Nanobody edits against a Xanthomonadaceae acyl carrier protein

The target was an acyl carrier protein from Xanthomonadaceae, possibly one domain of it: MDKEQVLAKLKEMLHERFSIDMSQLRGDTRRADIGIDSILMVDLMLDIETELDFTFDMMDMPSNPSLDEVSELILRNLNKSAT

The starting nanobody (VHH), numbered sequentially like the target: DVQLVESGGGSVQAGGSLRLSCAASGKTDNIRVMGWFRQAPGKEREGVAAGSTSRPITYYADSVKGRFTVSLDNAENTVYLQMNSLKPEDTALYYCAARVIPPGSTTSKGATIYWGQGTQVTVSS

Predicted structure:
């Protein structure tokens, strides 16, 4: 998967599972802008592992990440698994 | 239905430590995430730390990273918050929360959140 595919999947998950309007979901949208708190963030990370069938080994991102930053973390973990 | 009971709050001088505990009871089989929130007077409630019951996935607010540690004891359905190097700005009412997924679910769809009553933490300078 590339970054655009990962970002599109992330937006779909946020809309479908957390009831966030697609109009609020852009690459520069940050977690806090859409009301994703600490518990929902962990919940989202677990959903991502299930949906994309991988496990996070690297969790290095800011506490208020943008969707771009989350997508980059996912890609780093997917590429690490692929090697 | 899940009931959450916090303990371990109190008063401490800046630089001190406290350990908060939160025990879950009731229908605890499907708790997916447990964590801590806090609310200071005149401020919105904020997420502090959270952890998964099944995976080593944790989250910390930037303001507490390196000072606070969340841990979970699944056998006791209990989440802890170890708070070190406390600052006056950590003064708040601290709430435990648990996010429960429907039986048989593998995702967050249909999840419900339960809250404790809160425990006060006061850090004096």
């Amino acid at each position: 998967m590339d970054k655009e595919q990962v970002l599109a999947k992330l937006k779909e998950m946020l809309h479908e599972r957390f009831s966030i309007d697609m109009s609020q979901l852009r690459g520069d949208t940050r977690r806090a802008d859409i009301g994703i708190d600490s518990i929902l963030m962990v919940d989202l990370m677990l959903d991502i592992e299930t949906e994309l069938d991988f496990t996070f080994d690297m969790m290095d991102m800011p506490s208020n990440p943008s969707l771009d930053e989350v997508s980059e973390l996912i890609l780093r973990n997917l590429n690490k698994s692929a090697t | 239905d899940v009931q959450l009971v916090e303990s371990g709050g109190g008063s401490v001088q800046a630089g001190g430590s406290l350990r908060l505990s939160c025990a879950a009871s009731g229908k605890t089989d499907n708790i997916r995430v447990m964590g801590w929130f806090r609310q200071a007077p005149g401020k919105e409630r904020e997420g502090v730390a959270a952890g998964s019951t099944s995976r080593p996935i944790t989250y910390y607010a930037d303001s507490v990273k390196g000072r606070f540690t969340v841990s979970l004891d699944n056998a006791e359905n209990t989440v802890y918050l170890q708070m070190n190097s406390l600052k006056p700005e950590d003064t708040a009412l601290y709430y435990c929360a648990a996010r429960v997924i429907p039986p048989g679910s593998t995702t967050s769809k249909g999840a419900t959140i339960y809250w404790g009553q809160g425990t006060q933490v006061t850090v004096s300078s």

All structures and outcomes here were computed, so the effects on binding could look different in an experiment.

The first step, V33M in the nanobody's CDR1, underperformed the starting design in silico. Valine had sat against the target's I39, V42 and D43, whereas methionine reached only I39 and D43. Binder residues A50, I57 and Y59 also each gave up some packing, although Y59 picked up the target's V42. A long, flexible side chain probably fitted this spot less neatly than a compact, branched one. The starting design remained the incumbent.

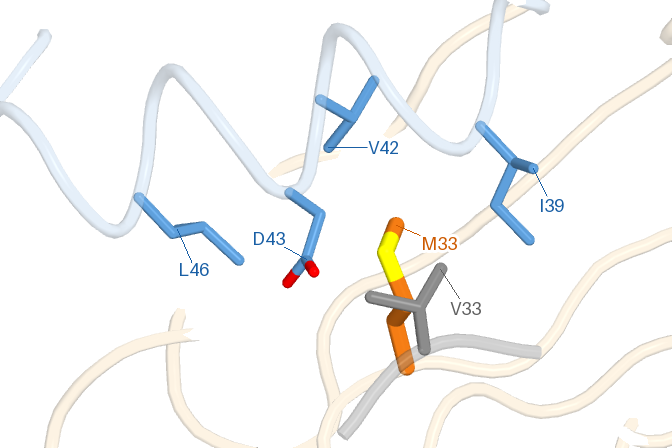
V33M with target residues I39, V42, D43 and L46, showing the old side chain in gray, the new one in orange and the target's residues in blue. Here and below, any dashes link polar atoms that lie close in one sampled model; the text goes by what most predictions agree on, which may be fewer bonds.

Next came R32E/G35S in CDR1, a pair that was expected to hurt and was dropped. R32 had formed salt bridges with the target's D43 and D47, hydrogen-bonded to the D43 backbone and leaned on L46. Glutamate only grazed D43 and L46. S35 made firmer contact with the target's I39 than glycine had, but binder A50 lost its own contact there. Placing a negative charge beside aspartates was the likeliest problem, though neither edit was tested alone.

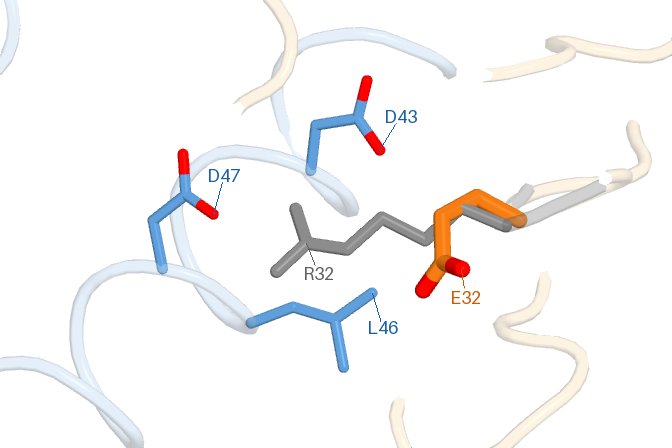
R32E alongside the target's D43, L46 and D47.

S54G in CDR2 made no appreciable difference in silico, so the incumbent stayed. Serine had only brushed the target's L46, and glycine had no steady contact, so little was given up.

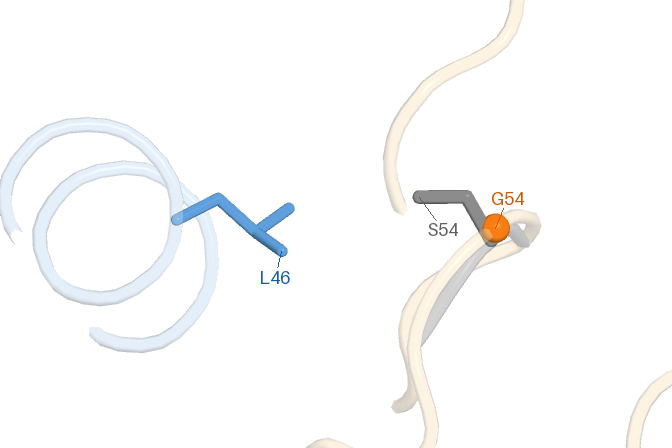
S54G shown with target residue L46.

In CDR3, T107D came out level with the incumbent in silico and was not kept. Aspartate preserved threonine's packing against the target's R17 and added a salt bridge to it. The charge match brought no net gain, perhaps because it was offset by the cost of stripping water from charged groups.

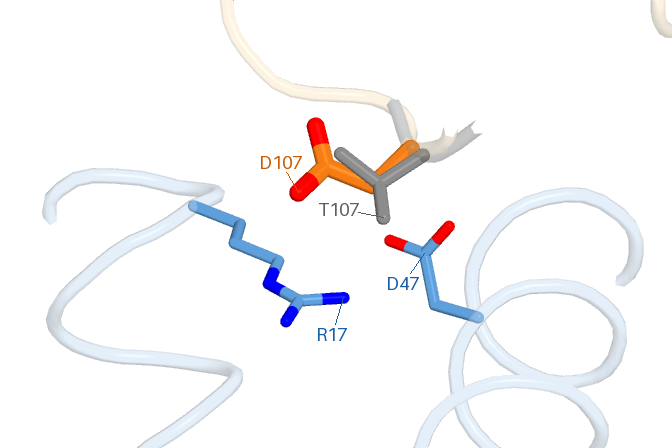
T107D with R17 and D47 of the target.

T107N, at the same position, was expected neither to help nor to hurt, and was left behind too. Asparagine also rested on the target's R17, while binder I57 gained contact with the target's V42 and M59. Position 107 seemed indifferent among these small polar side chains, charged or not.

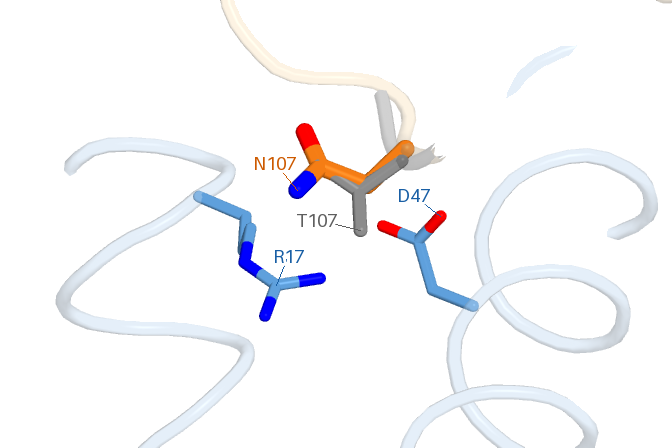
T107N with the target's R17 and D47.

The CDR2 edit S52E underperformed in silico and was discarded. Glutamate still touched the target's L46, as serine had, but binder R55 came off L46 and binder I57 came off M45. In the framework, D62 lost a hydrogen bond to the target's S63 while gaining contact with P62, and K65 formed a salt bridge with the target's D60. A larger, negative side chain plausibly crowded its neighbors on a greasy patch flanked by acids.

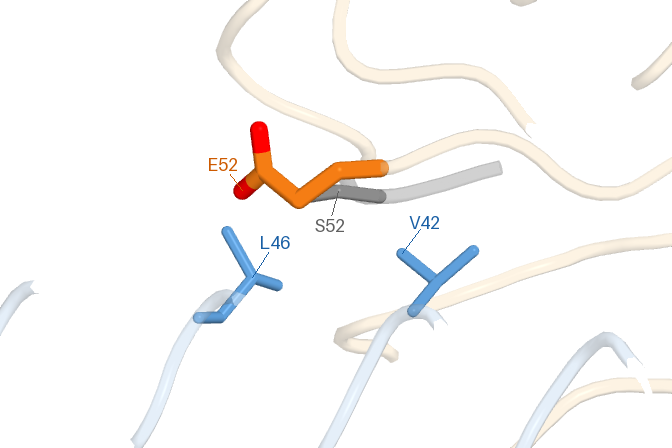
S52E next to target residues V42 and L46.

With V33I in CDR1, the predicted result was a tie, and the incumbent stood. Isoleucine retained valine's contacts with the target's I39, V42 and D43 and extended to L46, while binder R99 slipped off the target's L40. Taken with V33M, this suggested that the site preferred a beta-branched side chain, with no reward for extra size.

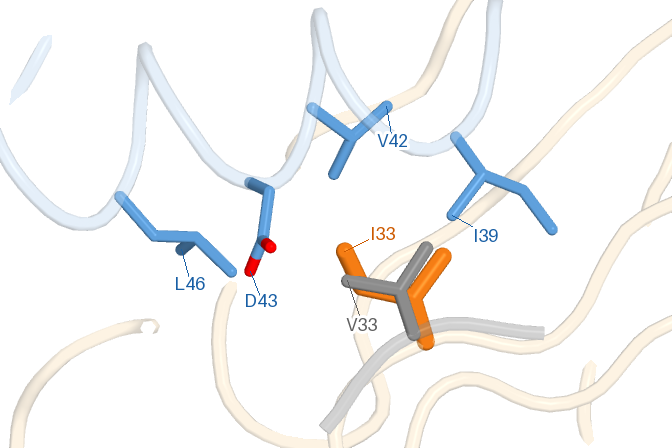
V33I among the target's I39, V42, D43 and L46.

R55L/R99F, spanning CDR2 and CDR3, was expected to hurt badly and was not carried forward. In the incumbent, R55 lay against the target's L46, E49 and T55 and paired with the charge of E49. R99 covered I39, L40 and D43 and formed a salt bridge with D43. The variant could not be placed on the target with confidence, so there were no new contacts to interpret. Removing positive charges that faced target acids was a reasonable explanation, but the blame could not be divided between the edits.

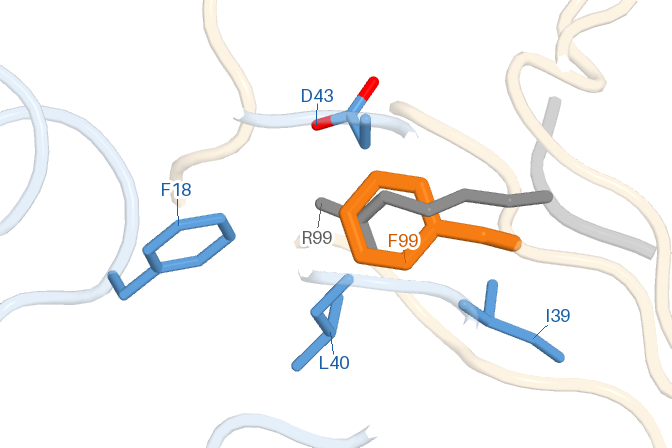
R99F with target residues F18, I39, L40 and D43.

G51S in CDR2 performed about like the incumbent in silico and was set aside. Both glycine and serine made only glancing contact with the target's V42. Binder R32 added packing on the target's D43, and binder I57 on V42, without any net benefit.

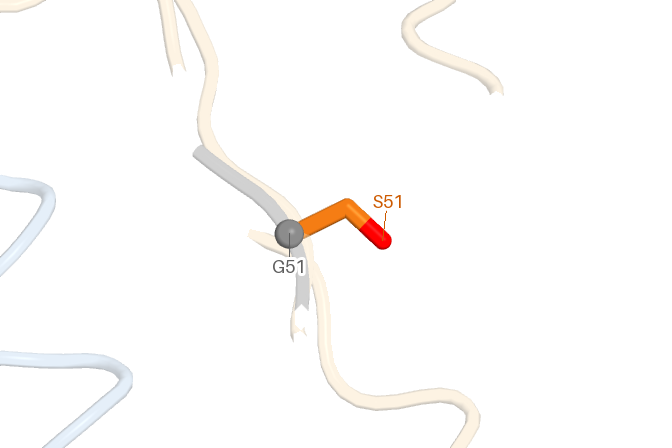
G51S, with no target residue near enough to be drawn.

Y59Q, also in CDR2, left the prediction essentially unchanged and was not adopted. Tyrosine had hydrogen-bonded to the target's R31 and the S63 backbone, and packed against S38, M41 and S63. Glutamine kept the R31 bond and the S38 and M41 contacts, trading S63 for V42 and M45. Binder I57 also reached the target's V42 and M59. Apparently a fairly long polar side chain could stand in for the ring.

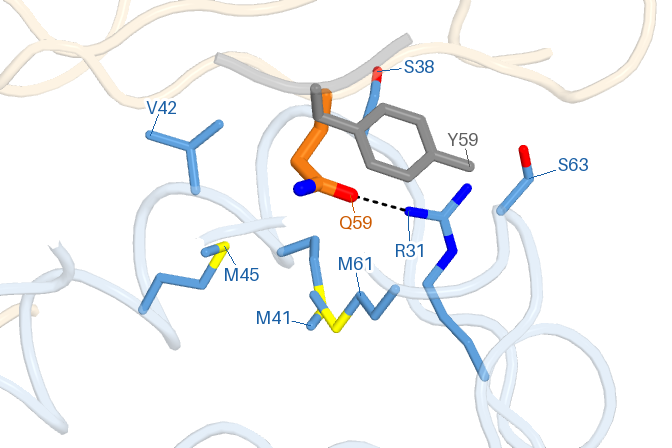
Y59Q with the target's R31, S38, M41, V42, M45, M61 and S63.

The CDR3 edit S108V was neutral in silico, leaving the starting design in place. Serine had touched the target's D43 and hydrogen-bonded to D47 through both its side chain and its backbone. Valine lost those bonds but packed against R17 and F18 as well as D43, and binder I57 gained the target's M59. The new nonpolar contact may have roughly paid for the lost polar ones.

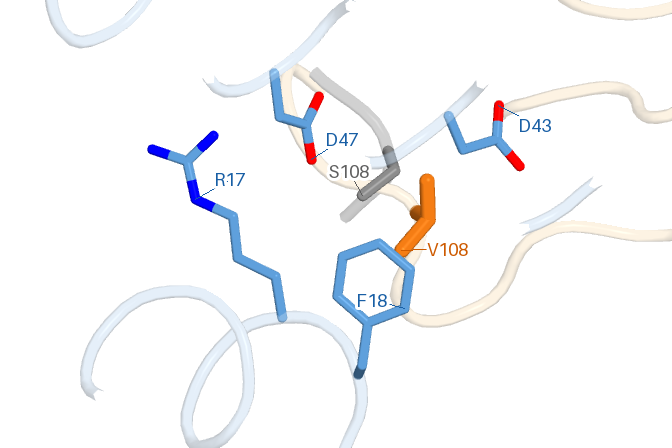
S108V with R17, F18, D43 and D47 of the target.

Y59F/I113T, in CDR2 and CDR3, outperformed the starting design in silico and became the incumbent. Lacking tyrosine's hydroxyl, F59 made no hydrogen bonds and left the target's M41, but its ring lay against R31, S38 and S63. I113 had only skimmed the target's I39, and threonine had no steady contact. Elsewhere, binder R55 bonded to the backbone of the target's F56, and binder I57 reached the target's M59. The tyrosine's hydrogen bonds thus looked dispensable, though the gain could not be assigned to either edit.

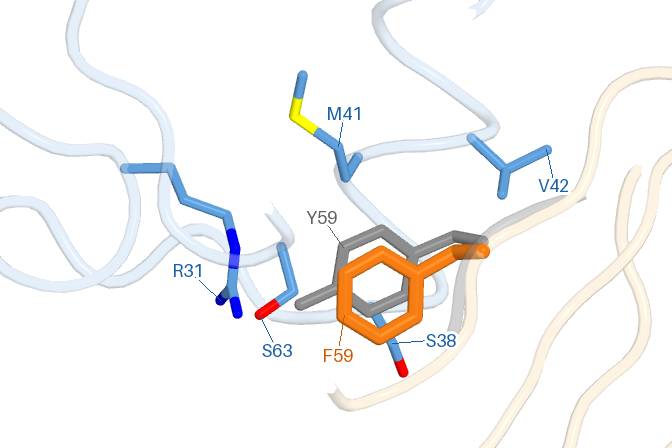
Y59F with target residues R31, S38, M41, V42 and S63.

On that background, I57S in CDR2 was expected to hurt, and isoleucine stayed. It had covered the target's M45, L46 and M59, all of which serine abandoned for a hydrogen bond to E49. Binder R55 left the target's T55 and moved its backbone partner from F56 to F54, and binder F59 lost the target's R31. The new polar bond was probably poor compensation for uncovering a hydrophobic patch.

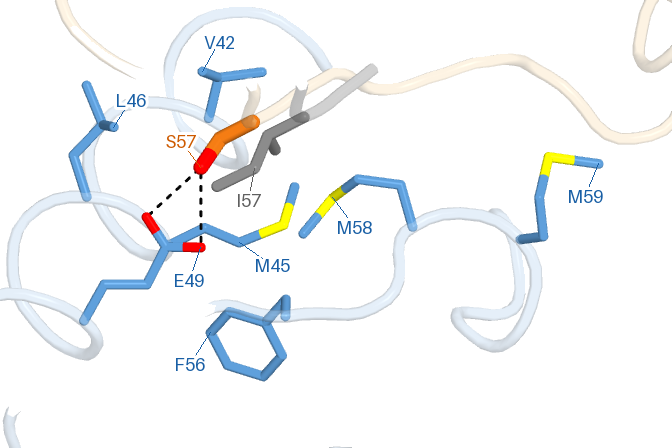
I57S with the target's V42, M45, L46, E49, F56, M58 and M59.

S108A in CDR3 outperformed the incumbent in silico and replaced it. Alanine gave up serine's side-chain hydrogen bond to the target's D47, but kept the backbone bond and the D43 contact, and added F18. Binder K109 settled on the target's R17, T113 on I39, and D62 bonded to the S63 backbone, while binder R55 lost its E49 packing and its bond to F56. Alanine may have been small enough to reach F18 while preserving the backbone bond that valine had lost, although valine was tried on an earlier incumbent.

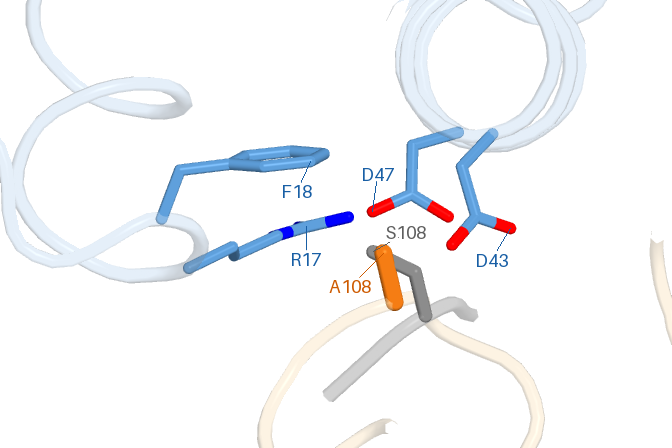
S108A with target residues R17, F18, D43 and D47.

S54Q in CDR2 matched the new incumbent in silico and was passed over. Like glycine before it, glutamine found no steady partner in place of serine's faint touch on the target's L46. Binder R55 regained packing on the target's E49, while binder D62 and K65 lost hydrogen bonds to the backbone of the target's S63 and M61, respectively. Position 54 appeared to contribute little.

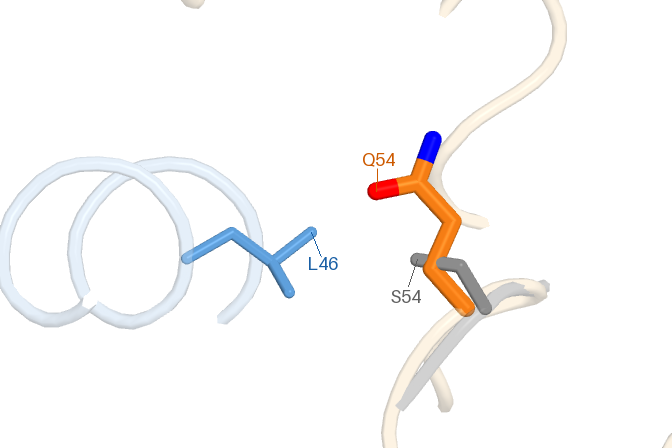
S54Q shown with the target's L46.

The CDR3 edit T113V was expected to help, and it joined Y59F and S108A in the incumbent. Threonine and valine both packed on the target's I39, and the only contact gained was binder R32 packing on the target's D43. The two side chains have nearly the same shape, so exchanging a hydroxyl for a methyl plausibly gave the nonpolar I39 a better partner.

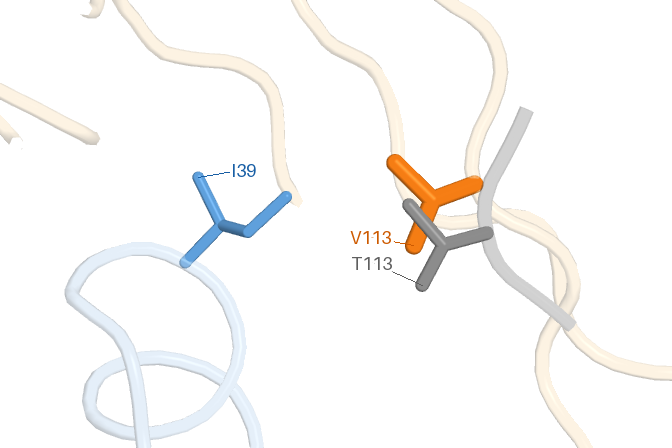
T113V beside target residue I39.

T58L/F59S in CDR2 underperformed by a wide margin in silico and was rejected. Position 58 stayed marginal, with threonine grazing the target's V42 and M59 and leucine only V42. At 59, serine held on to the target's S38 but lost the ring's contacts with R31 and S63. Binder K109 and V113 also came away from the target's R17 and I39. Since tyrosine, phenylalanine and glutamine had all been tolerated, serine may simply have been too short, but a contribution from T58L could not be excluded.

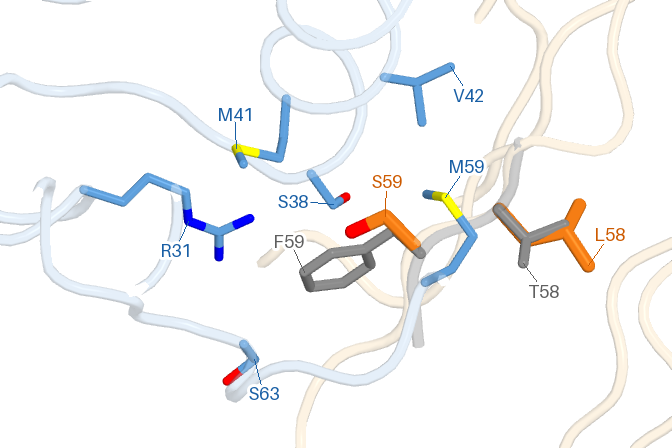
T58L/F59S with the target's R31, S38, M41, V42, M59 and S63.

D29F in CDR1 had no clear predicted effect and was not retained. Neither aspartate nor phenylalanine made steady contact with the target, which probably explained why so large a chemical change mattered so little.

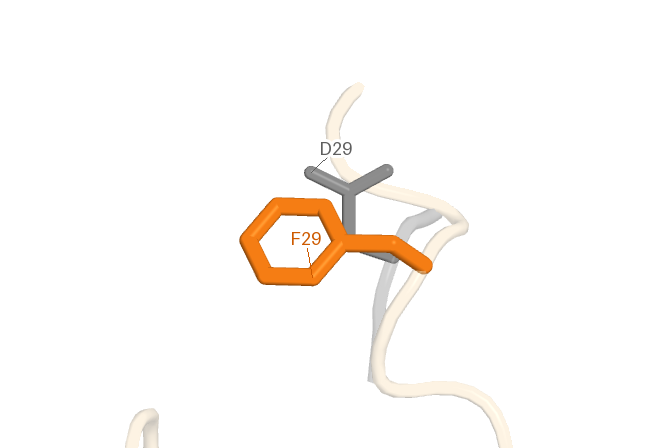
D29F, with no target residue close enough to show.

T112I in CDR3 likewise tied with the incumbent in silico, and threonine was kept. Neither side chain engaged the target steadily, so the added hydrophobic surface apparently had nothing to pack against.

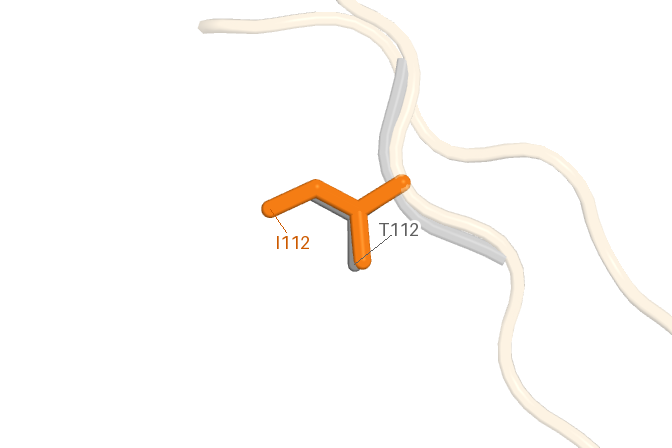
T112I, with no target residue within drawing range.

The best design overall carried Y59F/S108A/I113V relative to the start, with position 113 having passed through threonine. It outperformed the starting design by a large margin in silico, though its predicted interface was only moderately confident.

Its sequence was: DVQLVESGGGSVQAGGSLRLSCAASGKTDNIRVMGWFRQAPGKEREGVAAGSTSRPITFYADSVKGRFTVSLDNAENTVYLQMNSLKPEDTALYYCAARVIPPGSTTAKGATVYWGQGTQVTVSS

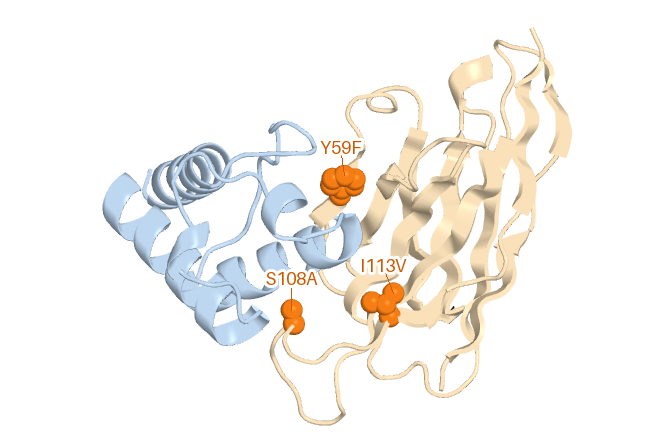
The whole final complex, with the target in pale blue, the binder in pale orange and the side chains that differ from the start as orange spheres.

For this target, the predictions favored nonpolar cover over the helical face bearing I39, V42, M45 and L46, together with positive charge at the acids D43, D47 and E49. On the binder, that meant a branched hydrophobic residue at 33 (valine or isoleucine), isoleucine at 57, valine at 113 against the target's I39, and a small serine at 52. Binder R32, R55 and R99 supplied the salt bridges, although they were only ever replaced in paired edits. Alanine suited binder position 108, touching the target's F18 while its backbone bonded to D47. Position 59 seemed to need a sizable side chain near the target's R31 and S38, with phenylalanine in the best design. Framework residues F37, D62 and K65 also made contact but were never varied.

The predictions argued against glutamate at binder position 52, methionine at 33 and serine at 57, and against the paired edits that removed those arginines or shortened residue 59. The edits tried at 29, 51, 54, 107 and 112 were expected to change little, even the one that added a salt bridge.